The target was a YjcQ family protein from Faecalibaculum rodentium.

Target sequence: MYRKRKGSKSMAKDDYFVLVYKVLSYLYACLKKGKDVTPEMLDRHGPIFQGVPEKYYVYIFRNLIDGKYIKGPFIAEYEDKTEVWKVDESTITPEGISYLMDNSTIEKVKQFLKDIKDVVPGI

Starting nanobody (VHH), numbered sequentially like the target: QVQLQESGGGLVQAGGSLRLSCAASERTLSNYNIGWFRQAPGREREFLAQISRSGGTTYYAESVKDRTTISRDNAKNTVYLEMNNLNADDTGIYFCAAFKRRNPNGGTIRVYWGQGTQVTVSS

Computed backbone of the complex, before any changes:
């Protein structure tokens, strides 16, 4: 049974590395242009995360925080719920910038960056 | 496992003041940072004020900082919220929350919510 290579498939909008790259690219653009993060941009229902289940949204931010790629937000654990607090205070770190410069991810989000260029300053 | 109970809510005249208390079932409330939040019907929970474990550092939401004071008495295992010059927009359920880092170097906090106390501001 022949298996398709991963690179020959259209990557889903909810692919882990696609979501991570979109977040880091957005934050780096904000940093370079001296612009504040737009809360709607990083919201679970915003342009990056539309259609992403809450648990996966939290997972993405947990890994970004634990990997030290961003600072500002916290993972808040309740007895029966987990949320991300202070998402609009997110700032990309040097570690996050280094991760972003890995070329293997750029091509997967290129179209997204073109689509939002007019609504996100400095991209 | 911290169980919190707010008290001091009720009906208050516009222009009046409130003083809420947050008490814990355990005598170790001093091990936690404490925050006060409120939630009006149909709105999301809003941060009001936060106090560090020792009481040495306080933070206030900009919208209420001019008329709000958070304090703690660790000997009484209690945290207080005072708010003056109340108006109808201050009506809602007021919650205290105890929180601390789950791990010393991690980006995750464990949050324990109180039961809430109703504050209603009448004209």
């Amino acid at each position: 049974m022949y298996r398709k290579r991963k690179g020959s498939k259209s990557m889903a909008k909810d692919d882990y590395f696609v979501l991570v790259y979109k977040v880091l690219s957005y934050l780096y653009a904000c940093l370079k242009k001296g612009k504040d993060v737009t809360p709607e941009m990083l919201d679970r229902h915003g342009p990056i995360f539309q259609g992403v289940p809450e648990k996966y949204y939290v997972y993405i931010f947990r890994n970004l925080i634990d990997g030290k790629y961003i600072k500002g937000p916290f993972i808040a654990e309740y007895e029966d719920k987990t949320e991300v607090w202070k998402v609009d205070e997110s700032t990309i770190t040097p570690e996050g910038i280094s991760y972003l410069m890995d070329n293997s991810t750029i091509e997967k989000v290129k179209q997204f960056l073109k689509d939002i260029k007019d609504v996100v300053p400095g991209i | 496992q911290v169980q919190l109970q707010e008290s001091g809510g009720g009906l208050v005249q516009a222009g009046g003041s409130l003083r809420l208390s947050c008490a814990a079932s355990e005598r170790t409330l001093s091990n936690y940072n404490i925050g006060w939040f409120r939630q009006a019907p149909g709105r999301e929970r809003e941060f009001l004020a936060q106090i560090s474990r020792s009481g040495g550092t306080t933070y206030y939401a900009e919208s209420v900082k001019d008329r709000t004071t958070i304090s703690r008495d660790n000997a009484k295992n209690t945290v207080y919220l005072e708010m003056n010059n109340l108006n109808a927009d201050d009506t809602g359920i007021y919650f205290c929350a105890a929180f601390k880092r789950r791990n010393p170097n991690g980006g995750t906090i464990r949050v324990y919510w109180g039961q809430g106390t109703q504050v209603t501001v009448s004209s």

All structures were computed, and every change in binding reflects a model's assessment of the variant's interface rather than a measurement.

Trial 1 introduced I109L, R110Y and V111F into CDR3. Ile109 had packed against target Phe74, Ala76 and Trp85, Arg110 had formed a salt bridge with target Glu77, and Val111 had contacted target Ala76, Tyr78 and Trp85. The predicted outcome was a strongly destabilized complex, and the starting design remained the parent. No reliable pose emerged. Lost charge pairing or crowding at binder position 111 may have contributed.

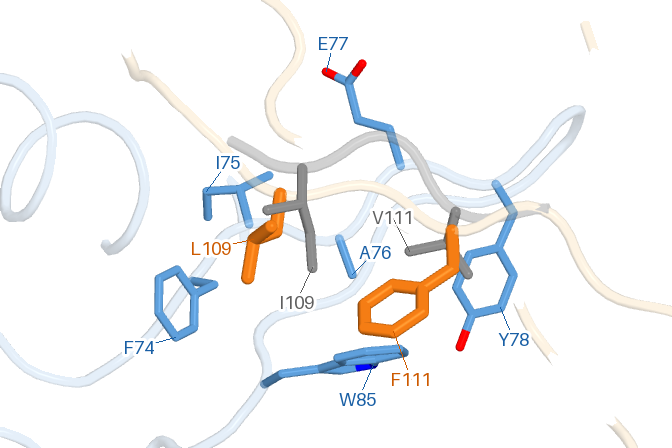
I109L and V111F overlaid on the parent's pose near target Phe74, Ala76, Tyr78 and Trp85, with old side chains gray, new ones orange and target residues blue. Dashes in these pictures mark polar contacts in a single prediction; the text counts only contacts that most of the models share.

Trial 2 combined G107M and T108Y in CDR3. Gly107 had hydrogen-bonded to the backbone of target Ile75, while Thr108 had hydrogen-bonded to target Arg62 and packed against Ile75 and Glu77. Modeling suggested that the binder lost much of its affinity, so the parent was kept. The variant could not be placed confidently, leaving the cause unresolved.

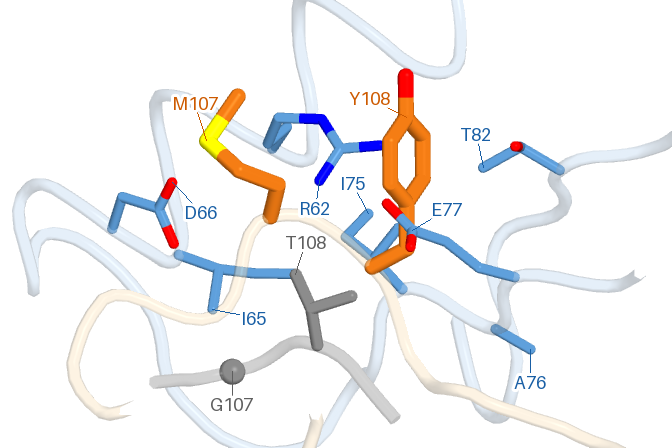
G107M and T108Y overlaid on the parent's pose near target Arg62, Ile65, Ile75 and Glu77.

Trial 3 paired R102Y with I109V in CDR3. Arg102 had formed a salt bridge with target Glu77, and Ile109 had covered target Phe74, Ala76 and Trp85. The model indicated a weaker interface, and neither substitution was kept. The pose was uncertain, but removing a positive charge while shortening a hydrophobic contact residue was a plausible cost.

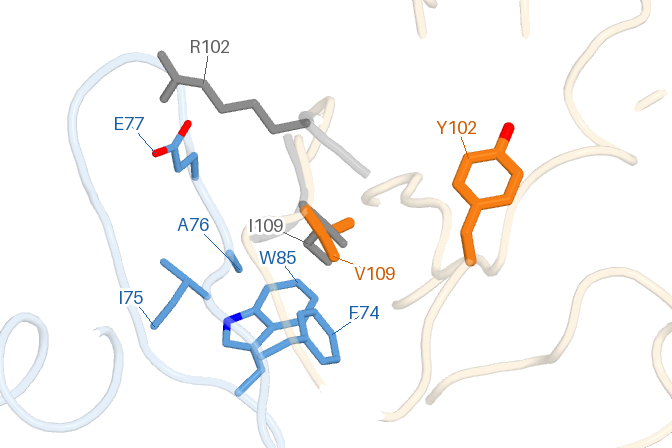
R102Y and I109V with target Phe74, Ala76, Glu77 and Trp85.

Trial 4 made I34V in CDR1 and R101P and I109L in CDR3. Ile34 had no steady target contact, whereas Arg101 and Ile109 both touched target Phe74. With these substitutions, predicted binding came out far weaker than for the parent, which was retained. No dependable pose was found. Proline restricts the backbone and might have distorted the loop.

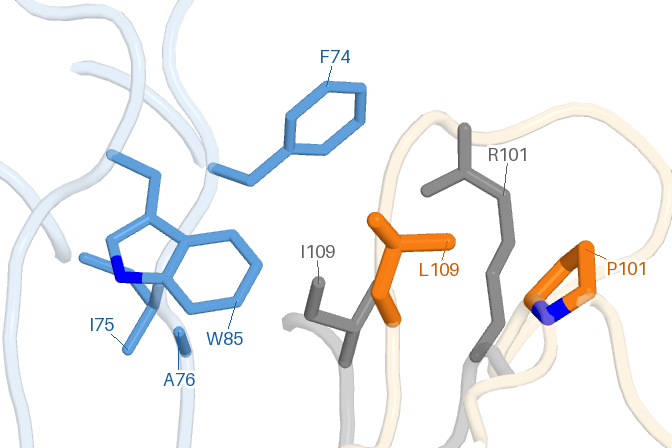
R101P and I109L overlaid on the parent's pose near target Phe74, Ala76 and Trp85.

Trial 5 introduced N33D in CDR1 with F99W and G107N in CDR3. Of the original residues, only Gly107 had steadily engaged the target, through the backbone of Ile75. The variant was predicted to gain affinity and became the parent. Trp99 reached target Trp85, and Asn107 packed against target Ile65 while preserving the backbone bond. Asp33 made no contact. The added packing probably outweighed the loss of binder Arg102's packing on target Glu77 and binder Thr108's hydrogen bond to target Arg62.

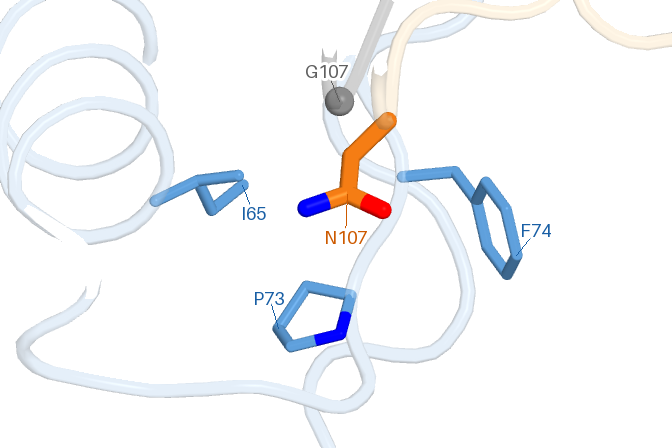
G107N with target Ile65, Pro73 and Phe74.

Trial 6 combined G55D in CDR2 with I109Y. Gly55 had no regular contact, while Ile109 had touched target Phe74, Ala76 and Trp85 and paired with the backbone of target Ile75 and Glu77. When the substitutions were modeled, the complex was stabilized, and both were carried forward. Tyr109 kept the backbone bonds but packed only against target Phe74, where binder Trp99 now made contact and Arg101 no longer did. Binder Thr108 regained its bond to target Arg62, and Asp55 stayed free. Aromatic packing around target Phe74 may have accounted for the gain.

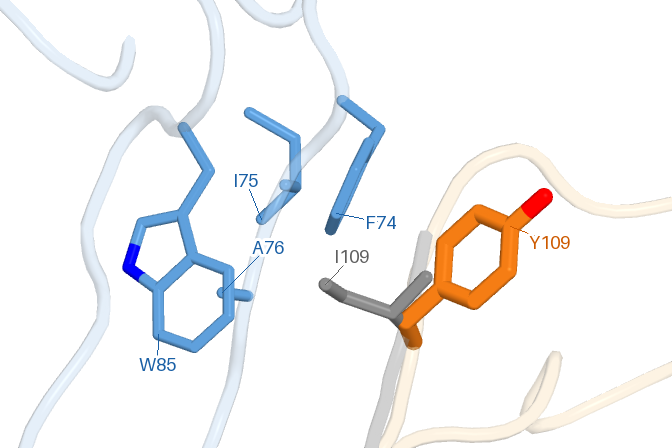
I109Y with target Phe74, Ala76 and Trp85.

Trial 7 made N31R in CDR1 and G106S in CDR3, neither at a position in steady contact with the target. The computed outcome was a more stable complex, and the variant became the parent. Neither new residue engaged the target, so the contacts did not explain the result.

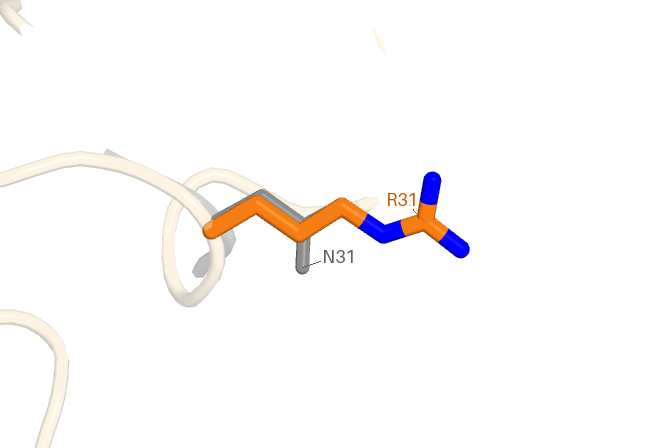
N31R, with no target residue close enough to be drawn.

Trial 8 paired Y59F in CDR2 with R102E. Tyr59 had no consistent contact, and Arg102 had formed a salt bridge with target Glu77. Modeling suggested that the binder retained about the same affinity, and the parent was unchanged. Phe59 made no contact, and Glu102 placed a like charge near target Glu77. Binder Arg110, however, now packed against that glutamate and formed a salt bridge with it, which likely compensated.

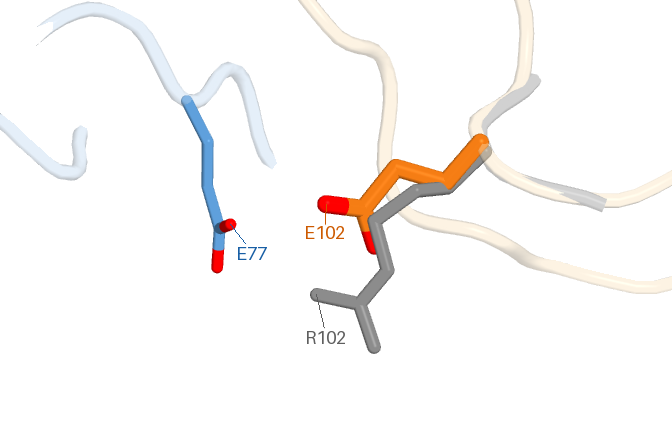
R102E with target Glu77.

Trial 9 introduced W99V and Y109M. Trp99 had packed against target Phe74 and Trp85, and Tyr109 against target Phe74. According to the model, the interface was greatly weakened, and both substitutions were discarded. Met109 preserved the contacts of the tyrosine, but Val99 no longer reached the target. The lost tryptophan packing was the likelier cause, although it was not tested alone.

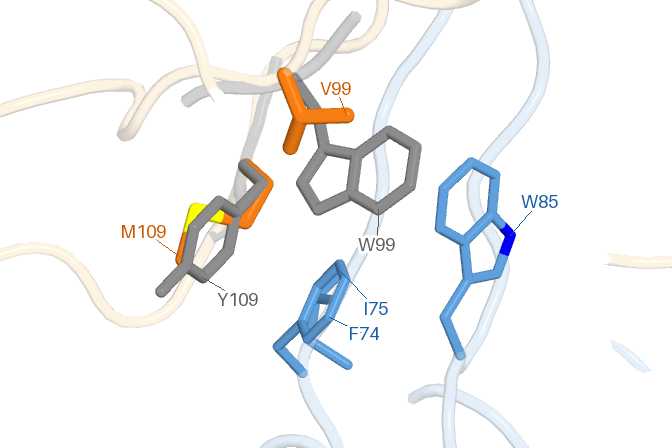
W99V and Y109M with target Phe74, Ile75 and Trp85.

Trial 10 made Q50D and Y59V in CDR2 and N105G in CDR3. Gln50 had hydrogen-bonded to target Lys86, while Tyr59 and Asn105 had no steady contacts. Predicted binding came out stronger than for the parent, and all three were carried forward. Asp50 formed a salt bridge with target Lys86, Val59 grazed target Lys86 and Glu89, and Gly105 remained free. Giving the lysine a charged partner in place of a neutral one was the most evident explanation.

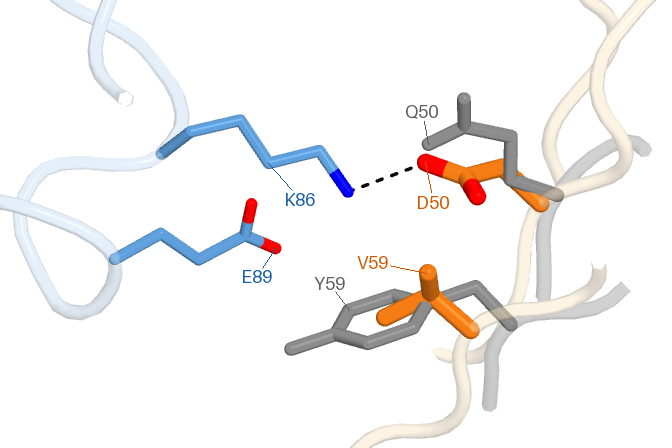
Q50D and Y59V with target Lys86 and Glu89.

Trial 11 combined R110Y with V111M. Arg110 now only brushed target Glu77, whereas Val111 packed against target Ala76, Tyr78 and Trp85 and bonded to the backbone of Glu77. The variant was expected to lose substantial affinity and was set aside. It yielded no reliable pose. Since the arginine made so little contact, a poor fit of the longer methionine seemed plausible.

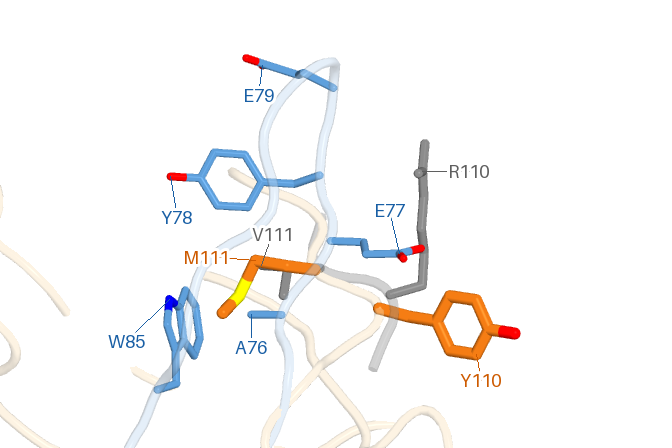
R110Y and V111M overlaid on the parent's pose near target Ala76, Glu77, Tyr78 and Trp85.

Trial 12 paired N107P with Y109L. In this parent, Asn107 packed against target Ile65 and hydrogen-bonded to target Asp66, and Tyr109 rested on target Phe74. When the pair was modeled, the complex was destabilized, so the parent was kept. Pro107 still touched target Ile65 but lost the bond to Asp66, and binder Thr108 lost its bond to target Arg62. Leu109 contacted target Phe74 and Trp85, and binder Arg101 replaced Trp99 against Phe74. The new contacts apparently did not offset these losses.

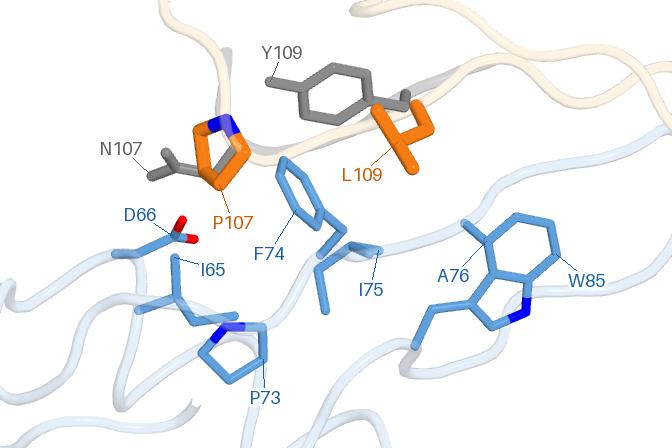
N107P and Y109L with target Ile65, Asp66, Phe74 and Trp85.

Trial 13 introduced N107V, T108Q and V111L. Asn107 and Thr108 had hydrogen-bonded to target Asp66 and Arg62, respectively, and Val111 had sat against target Ala76, Tyr78 and Trp85. The predicted outcome was severe destabilization, and none was retained. The pose was uncertain. As in trials 1 and 11, binder position 111 had been enlarged, suggesting limited room there, though altered polar contacts could also have mattered.

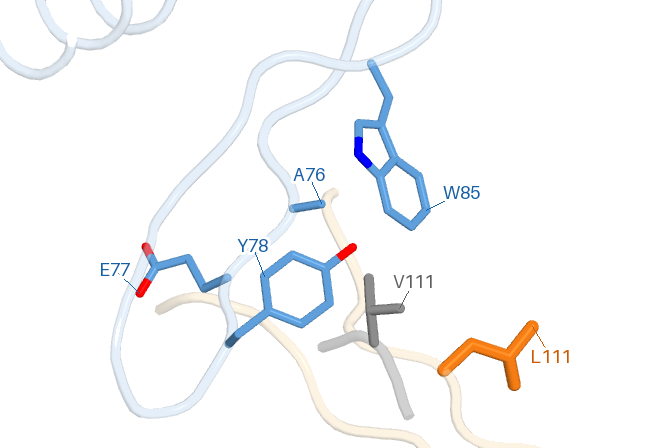
V111L with target Ala76, Glu77, Tyr78 and Trp85.

Trial 14 made V59I and Y109W. Val59 had lightly touched target Lys86 and Glu89, and Tyr109 had packed against target Phe74. Modeling suggested that the binder lost affinity, and the parent stood. Both new residues reproduced the old contacts, which therefore offered no explanation, and the larger ring gained no new partner.

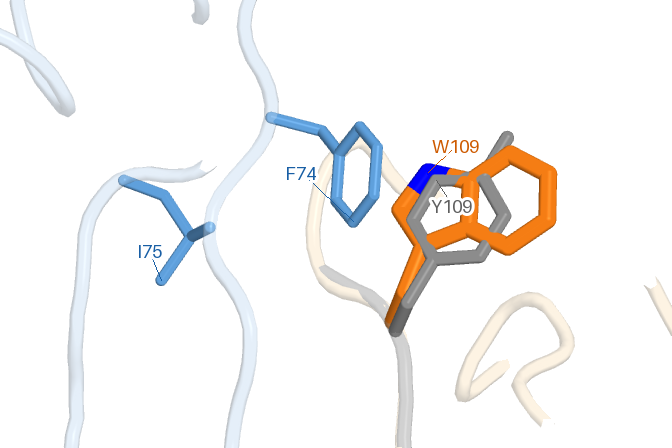
Y109W with target Phe74 and Ile75.

Trial 15 combined N107G with Y109L. Asn107 had engaged target Ile65 and Asp66, and Tyr109 target Phe74. The model indicated a weakened interface, and the pair was not adopted. Gly107 retained only its backbone bond to target Ile75. Leu109 again contacted target Phe74 and Trp85 while binder Trp99 lost Phe74, and binder Arg102 approached the like-charged target Arg62. The parallels with trial 12 suggested that both the asparagine side chain and the aromatic arrangement mattered.

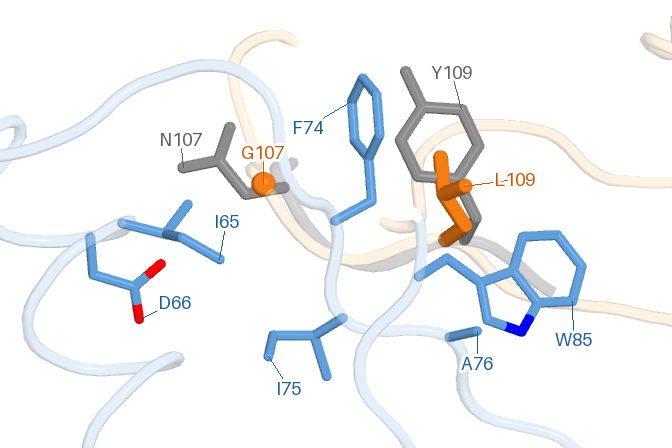
N107G and Y109L with target Ile65, Asp66, Phe74 and Trp85.

Trial 16 paired T108F with Y109H. Thr108 had hydrogen-bonded to target Arg62 and packed against Ile75 and Glu77, while Tyr109 lay against target Phe74. Computed binding came out weaker than for the parent, which was retained. Phe108 packed against all three of the threonine's partners but could not supply its hydrogen bond. His109 kept the tyrosine's contacts with a smaller, more polar ring. Either change may have been responsible.

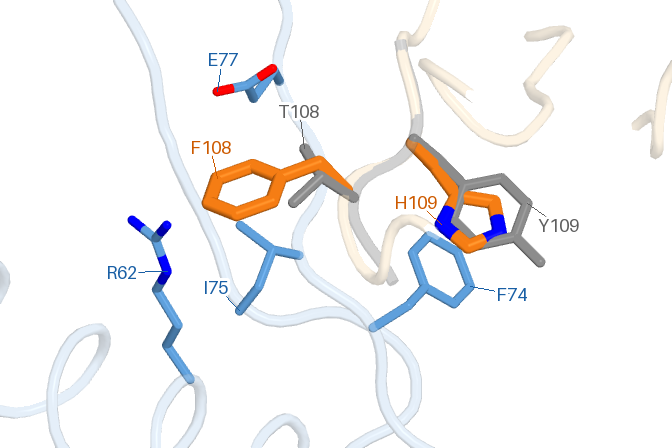
T108F and Y109H with target Arg62, Phe74, Ile75 and Glu77.

The best design was that of trial 10, which accumulated the substitutions of trials 5, 6, 7 and 10. Its interface was confidently modeled, and it was predicted to bind far better than the starting nanobody.

Final sequence: QVQLQESGGGLVQAGGSLRLSCAASERTLSRYDIGWFRQAPGREREFLADISRSDGTTVYAESVKDRTTISRDNAKNTVYLEMNNLNADDTGIYFCAAWKRRNPGSNTYRVYWGQGTQVTVSS

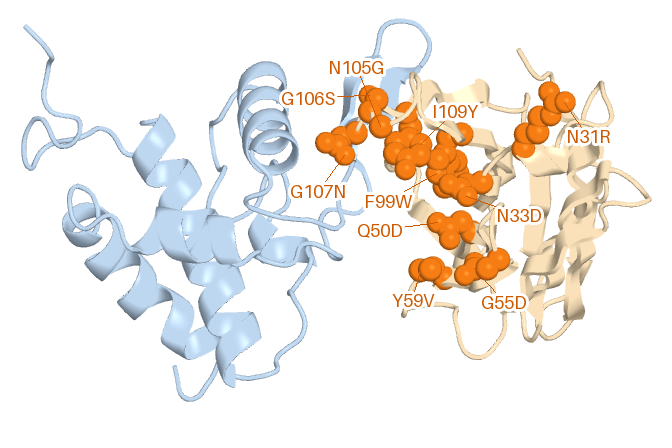
The final complex, with the target pale blue, the binder pale orange and side chains that differ from the start as orange spheres.

Overall, the predictions favored a CDR3 whose residues 107, 109 and 111 paired with the backbone of the target strand at Ile75 and Glu77. Target Phe74 and Trp85 were best served by large aromatic side chains, with binder Trp99 spanning both and Tyr109 against Phe74. A compact valine at binder position 111 suited target Ala76, Tyr78 and Trp85, supported by framework Phe37 and Trp113. The preferred polar partners were binder Asn107 for target Asp66, Thr108 for target Arg62, Asp50 for target Lys86, and an arginine at binder position 102 or 110 for target Glu77.

The predictions disfavored variants that shrank binder residue 99, enlarged residue 111, replaced Tyr109, or removed the hydrogen-bonding side chains of Asn107 or Thr108. Because every trial combined substitutions, these preferences remained inferences rather than isolated effects.